Reading an antibody interface with an ABM domain, variant by variant

The binder covers a patch of helix, loop and adjoining strand on an ABM domain-containing protein from Chloroflexota, a surface that mixes hydrophobic and charged side chains. Every binding effect here is a prediction from evaluating computed structures, with nothing measured.

Target: MYSRVISVYAKPGRLEDVKQLIEKSIMPAARRYAGFHYWCQMSSPETNKMMSITLWGNESDMNAFGNKELAQIMTQLQLLIEVDTLAMETFHVDLAADAIPAMIVDQISDAILVSA

Starting antibody Fv: VH: EVQLQESGPSLVKPSQTLSLTCSVTGDSITSRDWSWIRKFPGNKLEYMGYISSSGSTHYHPSLKSRISITRDTSKNQHYLQLSSVTTEDTATYYCANRNLVYWGEGTLVTVSA VL: DIVLTQSPATLSVTPGDSVSLSCRASQSIEISLHWYQQKSHESPRLLIKYVTLHNSGIPSRFSGSGSGTDFTLSINSVETEDFGMYFCQQSATNSYTFGGGTKLEIK

Here is the predicted structure of the unmutated complex.
């Protein structure tokens, strides 16, 4: 499993605009990739720092998303972010754990995963 | 308006330790990751490593046994030490932020007997 | 290490010409490719970040394209101030690497 982590500062007053762009334009595109698992979008309103964490079941789909969807959104992002602060990193996911509600555990009994 | 300035000796003898200082103005050194890069004769650039805002370090594997990047937050400075230098370490040394947006002016260090 | 191969090594052009500089990666780096200019006796200057994003103050005659392994920096109508070295740099891993550079010189 693979992760891409993106950090950036939004321009003053543009934090919400960046969130809306992500929610409306690129996050739906990620769901069309079979290898897409998870998207956590975070911000610090006091500093305008933003972070995205995405999780992927395979490197091929993560790379295809980066080559197409991330590349396409850059023109719109450029207007909203401090470009010199943009950073992207890729990781291999070594350990992951989910909080599993009791009701969901009953529904996935035949697909039991290693619990921490 | 982040500005970086390298300082240190321009001539170092083989087997000695090369020591350079990067002075940072316009930002606190604890707010960013800071790096060192060198340019060899012949225009080859090498990323040497960085020190993170938390103080942890990452070094190029080929330099790991000889390199140390440290900082003094009270002086707003970070430092490069490269031990056991040879003439092959002759280069212009730059300090920069980790993502290479802000660069110092560079300082030529010659390693010669 | 990810190897970046720049070509050609030297471009000799007349001001007003349009040129393209190539950078090829030894493996896919998606869009984690950046371009720098370095003139004689100066520090490297970031031109383009993440293939297409202009750094502050960079003229519109510079543009970048590509993804994956093949990348291009284009200069539309070269000006006399543009002569110098151009380097690509990858950030796909924490072990950043640079290309060998392309020298843009007056014909």
């Amino acid at each position: 499993m693979y992760s891409r982590v993106i950090s950036v500062y939004a321009k003053p007053g543009r934090l919400e605009d960046v969130k809306q762009l992500i929610e409306k334009s690129i996050m739906p595109a990620a769901r069309r990739y079979a290898g897409f698992h998870y998207w956590c979008q975070m911000s610090s309103p006091e500093t305008n720092k933003m972070m995205s964490i995405t999780l992927w079941g395979n490197e091929s789909d993560m790379n295809a998303f980066g080559n197409k969807e991330l590349a396409q959104i850059m023109t719109q992002l450029q207007l909203l972010i401090e470009v010199d602060t943009l950073a992207m990193e890729t990781f291999h996911v070594d350990l992951a754990a989910d909080a599993i509600p009791a009701m969901i555990v009953d529904q996935i009994s035949d697909a039991i995963l290693v619990s921490a | 308006e982040v500005q970086l300035q390298e300082s240190g000796p321009s001539l170092v003898k083989p087997s000695q330790t090369l020591s350079l200082t990067c002075s940072v103005t316009g930002d606190s050194i604890t707010s960013r990751d800071w790096s060192w890069i060198r340019k060899f004769p012949g225009n080859k650039l090498e990323y040497m490593g960085y020190i993170s805002s938390s103080g942890s370090t990452h070094y190029h594997p080929s330099l790991k046994s000889r390199i140390s990047i440290t900082r003094d937050t009270s002086k707003n400075q970070h430092y490069l030490q490269l031990s056991s230098v040879t003439t092959e370490d002759t280069a212009t040394y730059y300090c920069a932020n980790r993502n290479l947006v802000y660069w110092g002016e560079g300082t030529l260090v010659t390693v010669s007997a | 290490d990810i190897v970046l191969t720049q070509s050609p090594a030297t471009l000799s052009v007349t001001p007003g010409d349009s040129v393209s500089l190539s950078c090829r990666a030894s493996q896919s780096i998606e869009i984690s490719l950046h371009w720098y200019q370095q003139k004689s006796h100066e520090s490297p200057r970031l031109l383009i970040k993440y293939v297409t994003l202009h750094n502050s103050g960079i003229p519109s005659r510079f543009s970048g394209s590509g993804s994956g392994t093949d990348f291009t920096l284009s200069i539309n109508s070269v000006e006399t101030e543009d002569f110098g070295m151009y380097f690509c740099q990858q950030s796909a891993t924490n072990s950043y690497t640079f290309g060998g550079g392309t020298k843009l010189e007056i014909k």

Numbering runs sequentially along each chain. Binder residues are labelled heavy or light, and each variant is built on and compared with the template, the best design so far.

Heavy p.Ile29Leu changes a CDR-H1 residue with no stable target contact. With it in place, predicted binding is about the same as for the template. Leucine makes no lasting contact either, and the template stays.

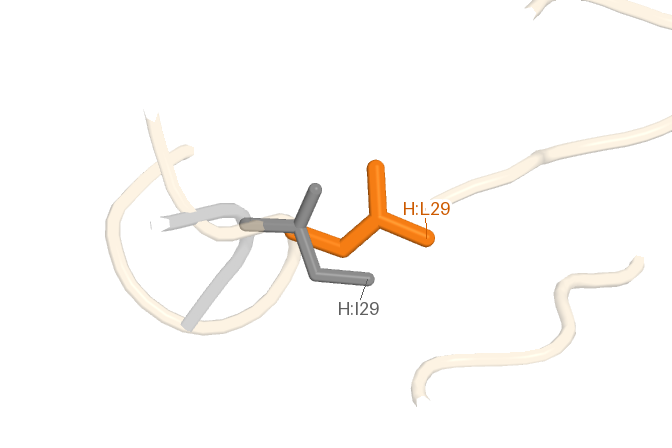
Heavy p.Ile29Leu, with old side chains gray, new ones orange and target residues blue in these close-ups, though none is near enough here. Dashes in these pictures mark polar contacts in a single prediction; the discussion ignores those that don't recur across predictions.

Light p.Thr52Pro/p.His54Leu alters CDR-L2, where the threonine grazes target Met74 and Gln78, and the histidine grazes target Gln78 and Val83. I'd call the pair a predicted winner, and it becomes the template. Light Pro52 rests against target Met74, while light Leu54 remains peripheral. Better nonpolar packing may outweigh the loss of the light Glu30 salt bridge to target Arg4 and of hydrogen bonds from heavy Tyr102 and light Lys49 to target Asp84. Neither mutation can take the credit alone.

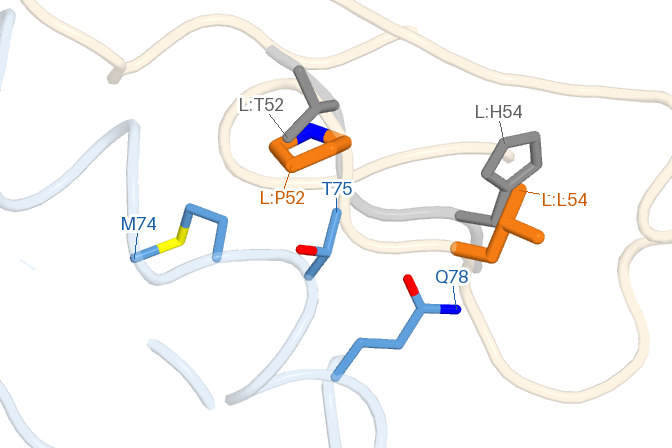
Light p.Thr52Pro/p.His54Leu with target Met74, Thr75 and Gln78.

Light p.Lys49Tyr replaces a framework lysine that lies against target Val83 and hydrogen-bonds to the target Leu86 backbone. It appears highly detrimental to predicted binding, and no reliable pose emerges. A rigid ring probably cannot mimic lysine's flexible reach to the backbone.

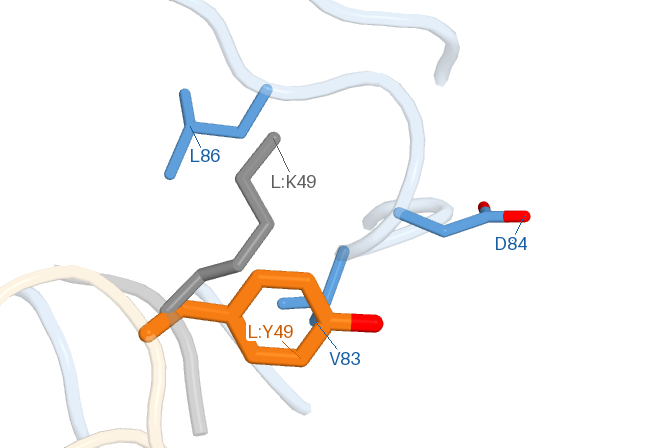
Light p.Lys49Tyr with target Val83, Asp84 and Leu86.

Heavy p.Ile29Leu returns alongside light p.Ser95Asn in CDR-L3, and neither original residue holds a target contact. With both in place, computed binding roughly matches the template's. The replacements also stay out of the interface, and neither is kept.

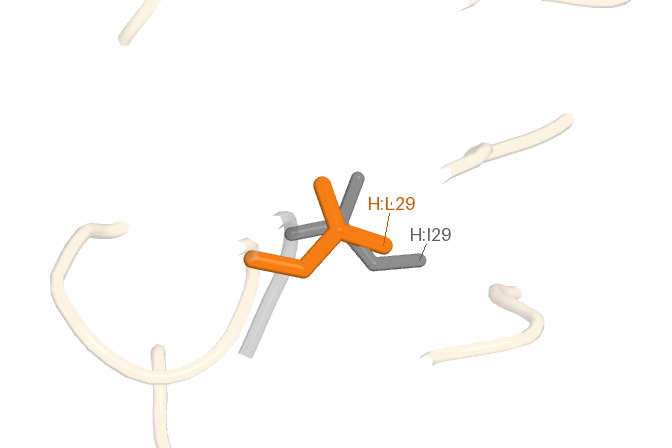
Heavy p.Ile29Leu, with no target residue close enough to draw.

Heavy p.Ile29Leu now goes alone onto the updated template, where the isoleucine still has no stable partner. I'd call it neutral for predicted binding. Leucine again finds no partner, and the light Glu30 salt bridge to target Arg4 reappears without evident benefit.

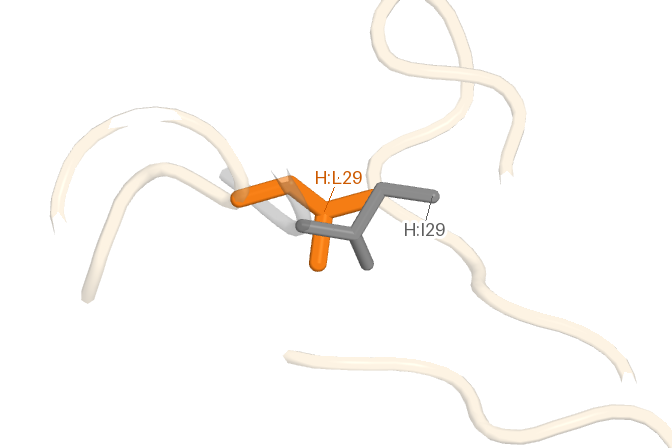
Heavy p.Ile29Leu, again without nearby target residues.

Heavy p.Val101Leu comes with light p.Tyr50Asp. The CDR-H3 valine leans on target Asp84, while the CDR-L2 tyrosine covers target Leu86, Ala87 and Met88 and hydrogen-bonds to that methionine's backbone. The combination appears severely detrimental to modelled binding, leaving no trustworthy pose. Putting a charge against hydrophobic residues is a plausible cause, but the heavy mutation may contribute.

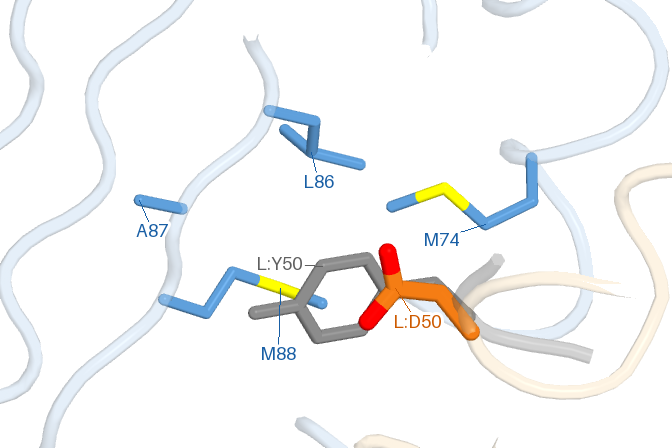
Light p.Tyr50Asp with target Met74, Leu86, Ala87 and Met88.

Heavy p.Arg98Tyr replaces the CDR-H3 arginine that forms a salt bridge with target Glu89. With it in place, predicted binding is far weaker than the template's. Tyrosine only brushes that glutamate, and light Glu30 trades its hydrogen bond to target Asn63 for the salt bridge to target Arg4. Losing the positive partner for target Glu89 is the likely cost.

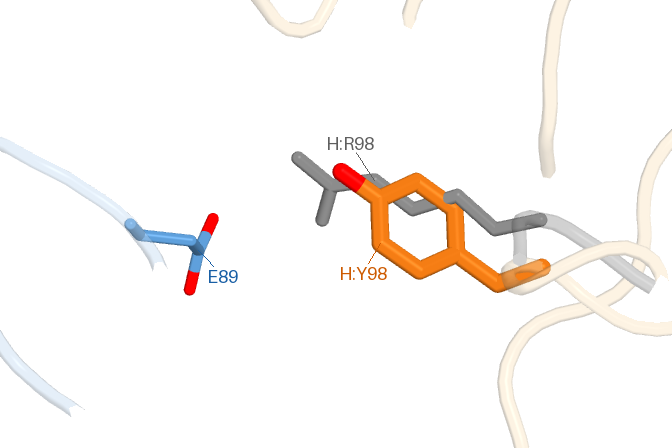
Heavy p.Arg98Tyr with target Glu89.

Light p.Ser28Leu/p.Tyr50Val removes a CDR-L1 hydrogen bond to target Asn67 and the ring covering target Leu86 through Met88. I'd call it a big loser for predicted binding. The pose cannot be assigned with confidence. Valine lacks tyrosine's reach and hydroxyl, though the two mutations cannot be separated here.

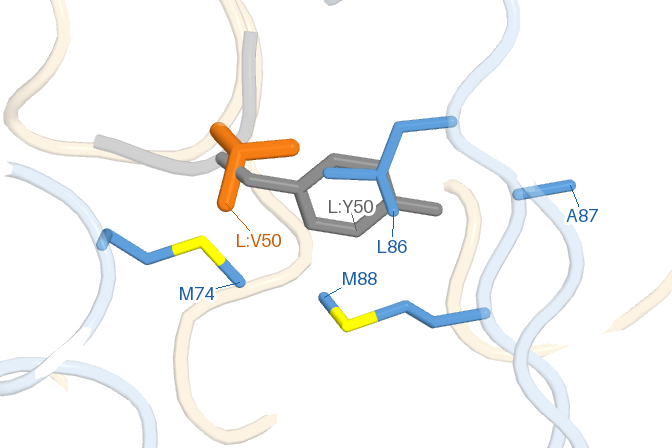
Light p.Tyr50Val with target Met74, Leu86, Ala87 and Met88.

Light p.Tyr50His changes only that tyrosine, with its packing and its bond to the target Met88 backbone. It appears strongly detrimental to computed binding, with no dependable pose. Histidine is aromatic but shorter and more polar, so this site probably needs tyrosine's size, its hydroxyl, or both.

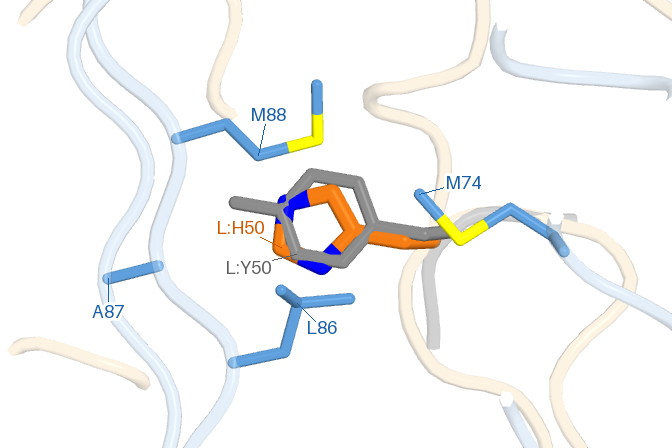
Light p.Tyr50His with target Met74, Leu86, Ala87 and Met88.

Light p.Leu54Phe enlarges a residue that skims target Gln78 and Val83. With it in place, binding is predicted to be weaker than for the template. Yet phenylalanine sits against target Gln78 and bonds to it through its own backbone, and light Pro52 reaches target Thr75. Light Glu30 loses its bond to target Asn63, but the contacts do not clearly explain the decline.

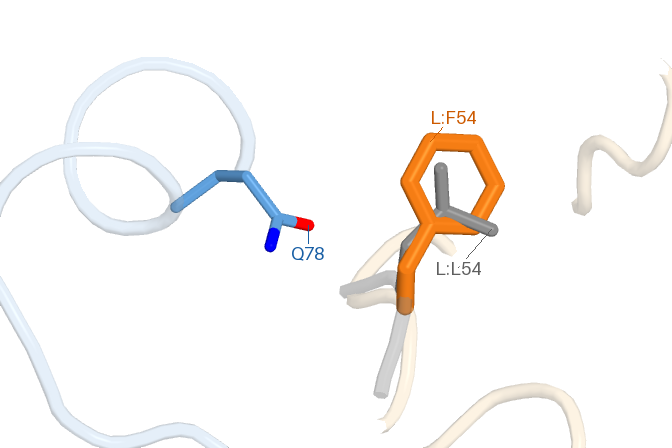
Light p.Leu54Phe with target Gln78.

Light p.Leu53Arg changes the CDR-L2 leucine nestled among target Met74, Gln78 and Val83. I'd call it a major loser for modelled binding. No credible pose results, presumably because a long, charged side chain suits this largely nonpolar spot poorly.

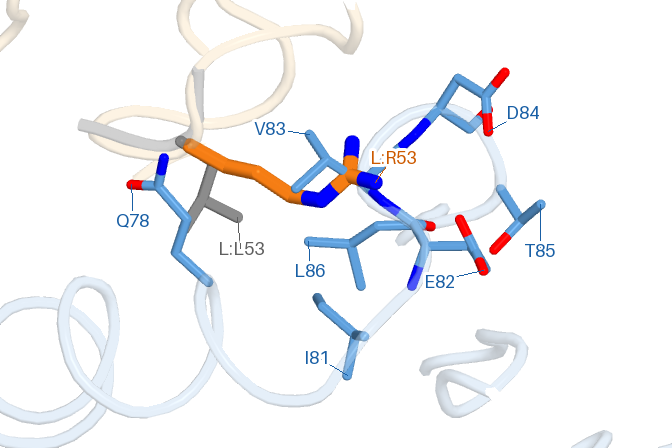
Light p.Leu53Arg laid onto the template's pose, with target Gln78 and Ile81 through Leu86.

Light p.Ala92Pro alters a CDR-L3 residue with no persistent target contact. It appears detrimental to predicted binding. Proline makes none either, but hydrogen bonds from light Glu30 to target Asn63 and from light Ser67 to the target Asn67 backbone disappear. It may act indirectly, by reshaping the loop and its neighbours.

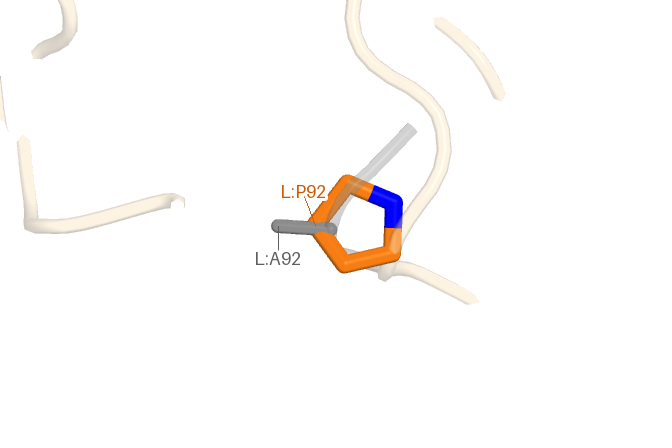
Light p.Ala92Pro, with no target residue close enough to draw.

Light p.Leu53Tyr revisits the leucine that contacts target Met74, Gln78 and Val83. With it in place, computed binding falls far below the template's, and the pose is unresolved. Taken with arginine, this suggests a snug site that rejects larger, more polar side chains.

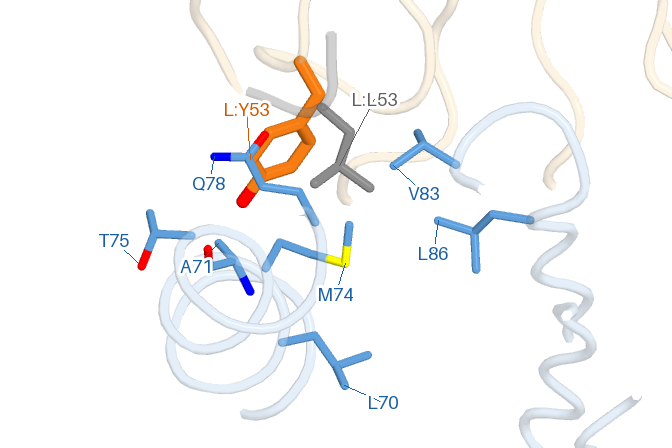
Light p.Leu53Tyr with target residues including Met74, Gln78, Val83 and Leu86.

Light p.Ser28His replaces the serine hydrogen-bonded to target Asn67. I'd call it a predicted loser. Histidine holds no stable contact, and light Ser67 also loses its bond to the target Asn67 backbone. A small polar residue seems to fit better here, consistent with the earlier leucine variant.

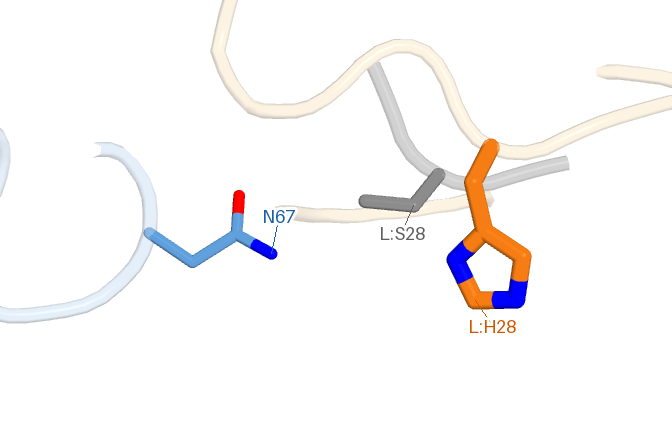
Light p.Ser28His with target Asn67.

Light p.Asn55Arg changes a CDR-L2 asparagine in glancing contact with target Val83 and Asp84. It appears beneficial to predicted binding and becomes the template. Arginine lies along target Asp84 and forms a salt bridge with it. Light Lys49 regains its bond to that aspartate's backbone, and the light Leu54 backbone bonds to target Gln78. Arginine's length and charge probably turn a near miss into a useful contact.

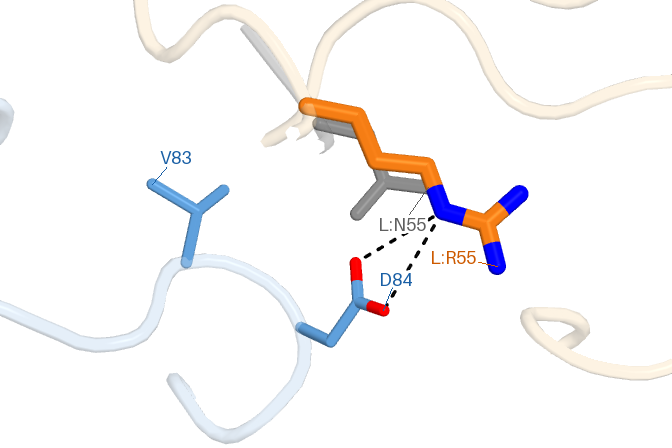
Light p.Asn55Arg with target Val83 and Asp84.

Light p.Ile31Arg/p.Leu54Met replaces the CDR-L1 isoleucine set against target Leu70, Ala71, Met74 and Met88, plus the leucine whose backbone bonds to target Gln78. With both in place, predicted binding is weaker than the template's. Methionine keeps that backbone bond. Arginine bonds to the target Asn67 backbone, but of the hydrophobic cluster it retains only target Ala71. Hydrogen bonds from light Lys49 to target Asp84 and light Gly68 to target Asn67 also vanish. Lost packing is my guess, though neither mutation is isolated.

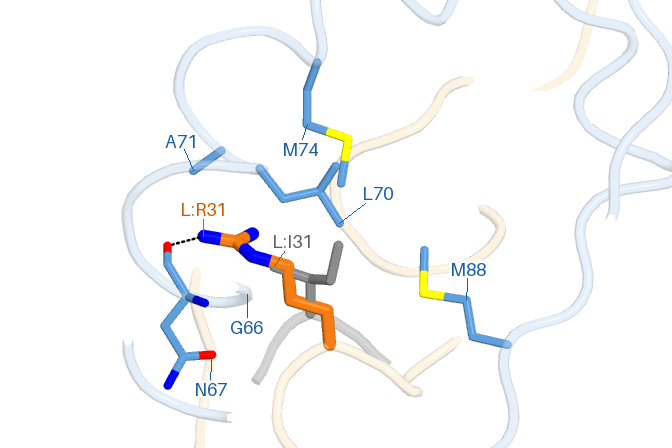
Light p.Ile31Arg with target residues including Asn67, Leu70, Ala71, Met74 and Met88.

The best design overall carries light p.Thr52Pro/p.His54Leu/p.Asn55Arg. Its predicted binding is far better than the start's, with moderate confidence in the modelled interface.

Final Fv: VH: EVQLQESGPSLVKPSQTLSLTCSVTGDSITSRDWSWIRKFPGNKLEYMGYISSSGSTHYHPSLKSRISITRDTSKNQHYLQLSSVTTEDTATYYCANRNLVYWGEGTLVTVSA VL: DIVLTQSPATLSVTPGDSVSLSCRASQSIEISLHWYQQKSHESPRLLIKYVPLLRSGIPSRFSGSGSGTDFTLSINSVETEDFGMYFCQQSATNSYTFGGGTKLEIK

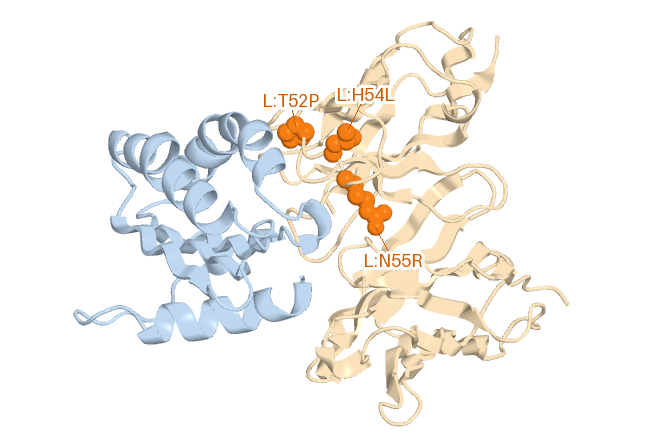
The final complex, target pale blue and binder pale orange, with side chains that differ from the start as orange spheres.

The predictions favor an interface centred on CDR-L2 and its neighbours. They want light Tyr50 over target Leu86 through Met88, a compact aliphatic light Leu53 among target Met74, Gln78 and Val83, and light Lys49 bonding to the target backbone. Positive charges belong opposite the acids, with light Arg55 at target Asp84 and heavy Arg98 at target Glu89. Along the target helix they favor a small polar light Ser28 and, less certainly, nonpolar light Ile31, Pro52 and Leu54.

They argue against shrinking light Tyr50, putting bulk or charge at light 53, using the aromatics tried at light 49, light 54 and heavy 98, or placing proline at light 92. The salt bridge to target Arg4 is a poor guide, since it also shows up in variants predicted to bind worse.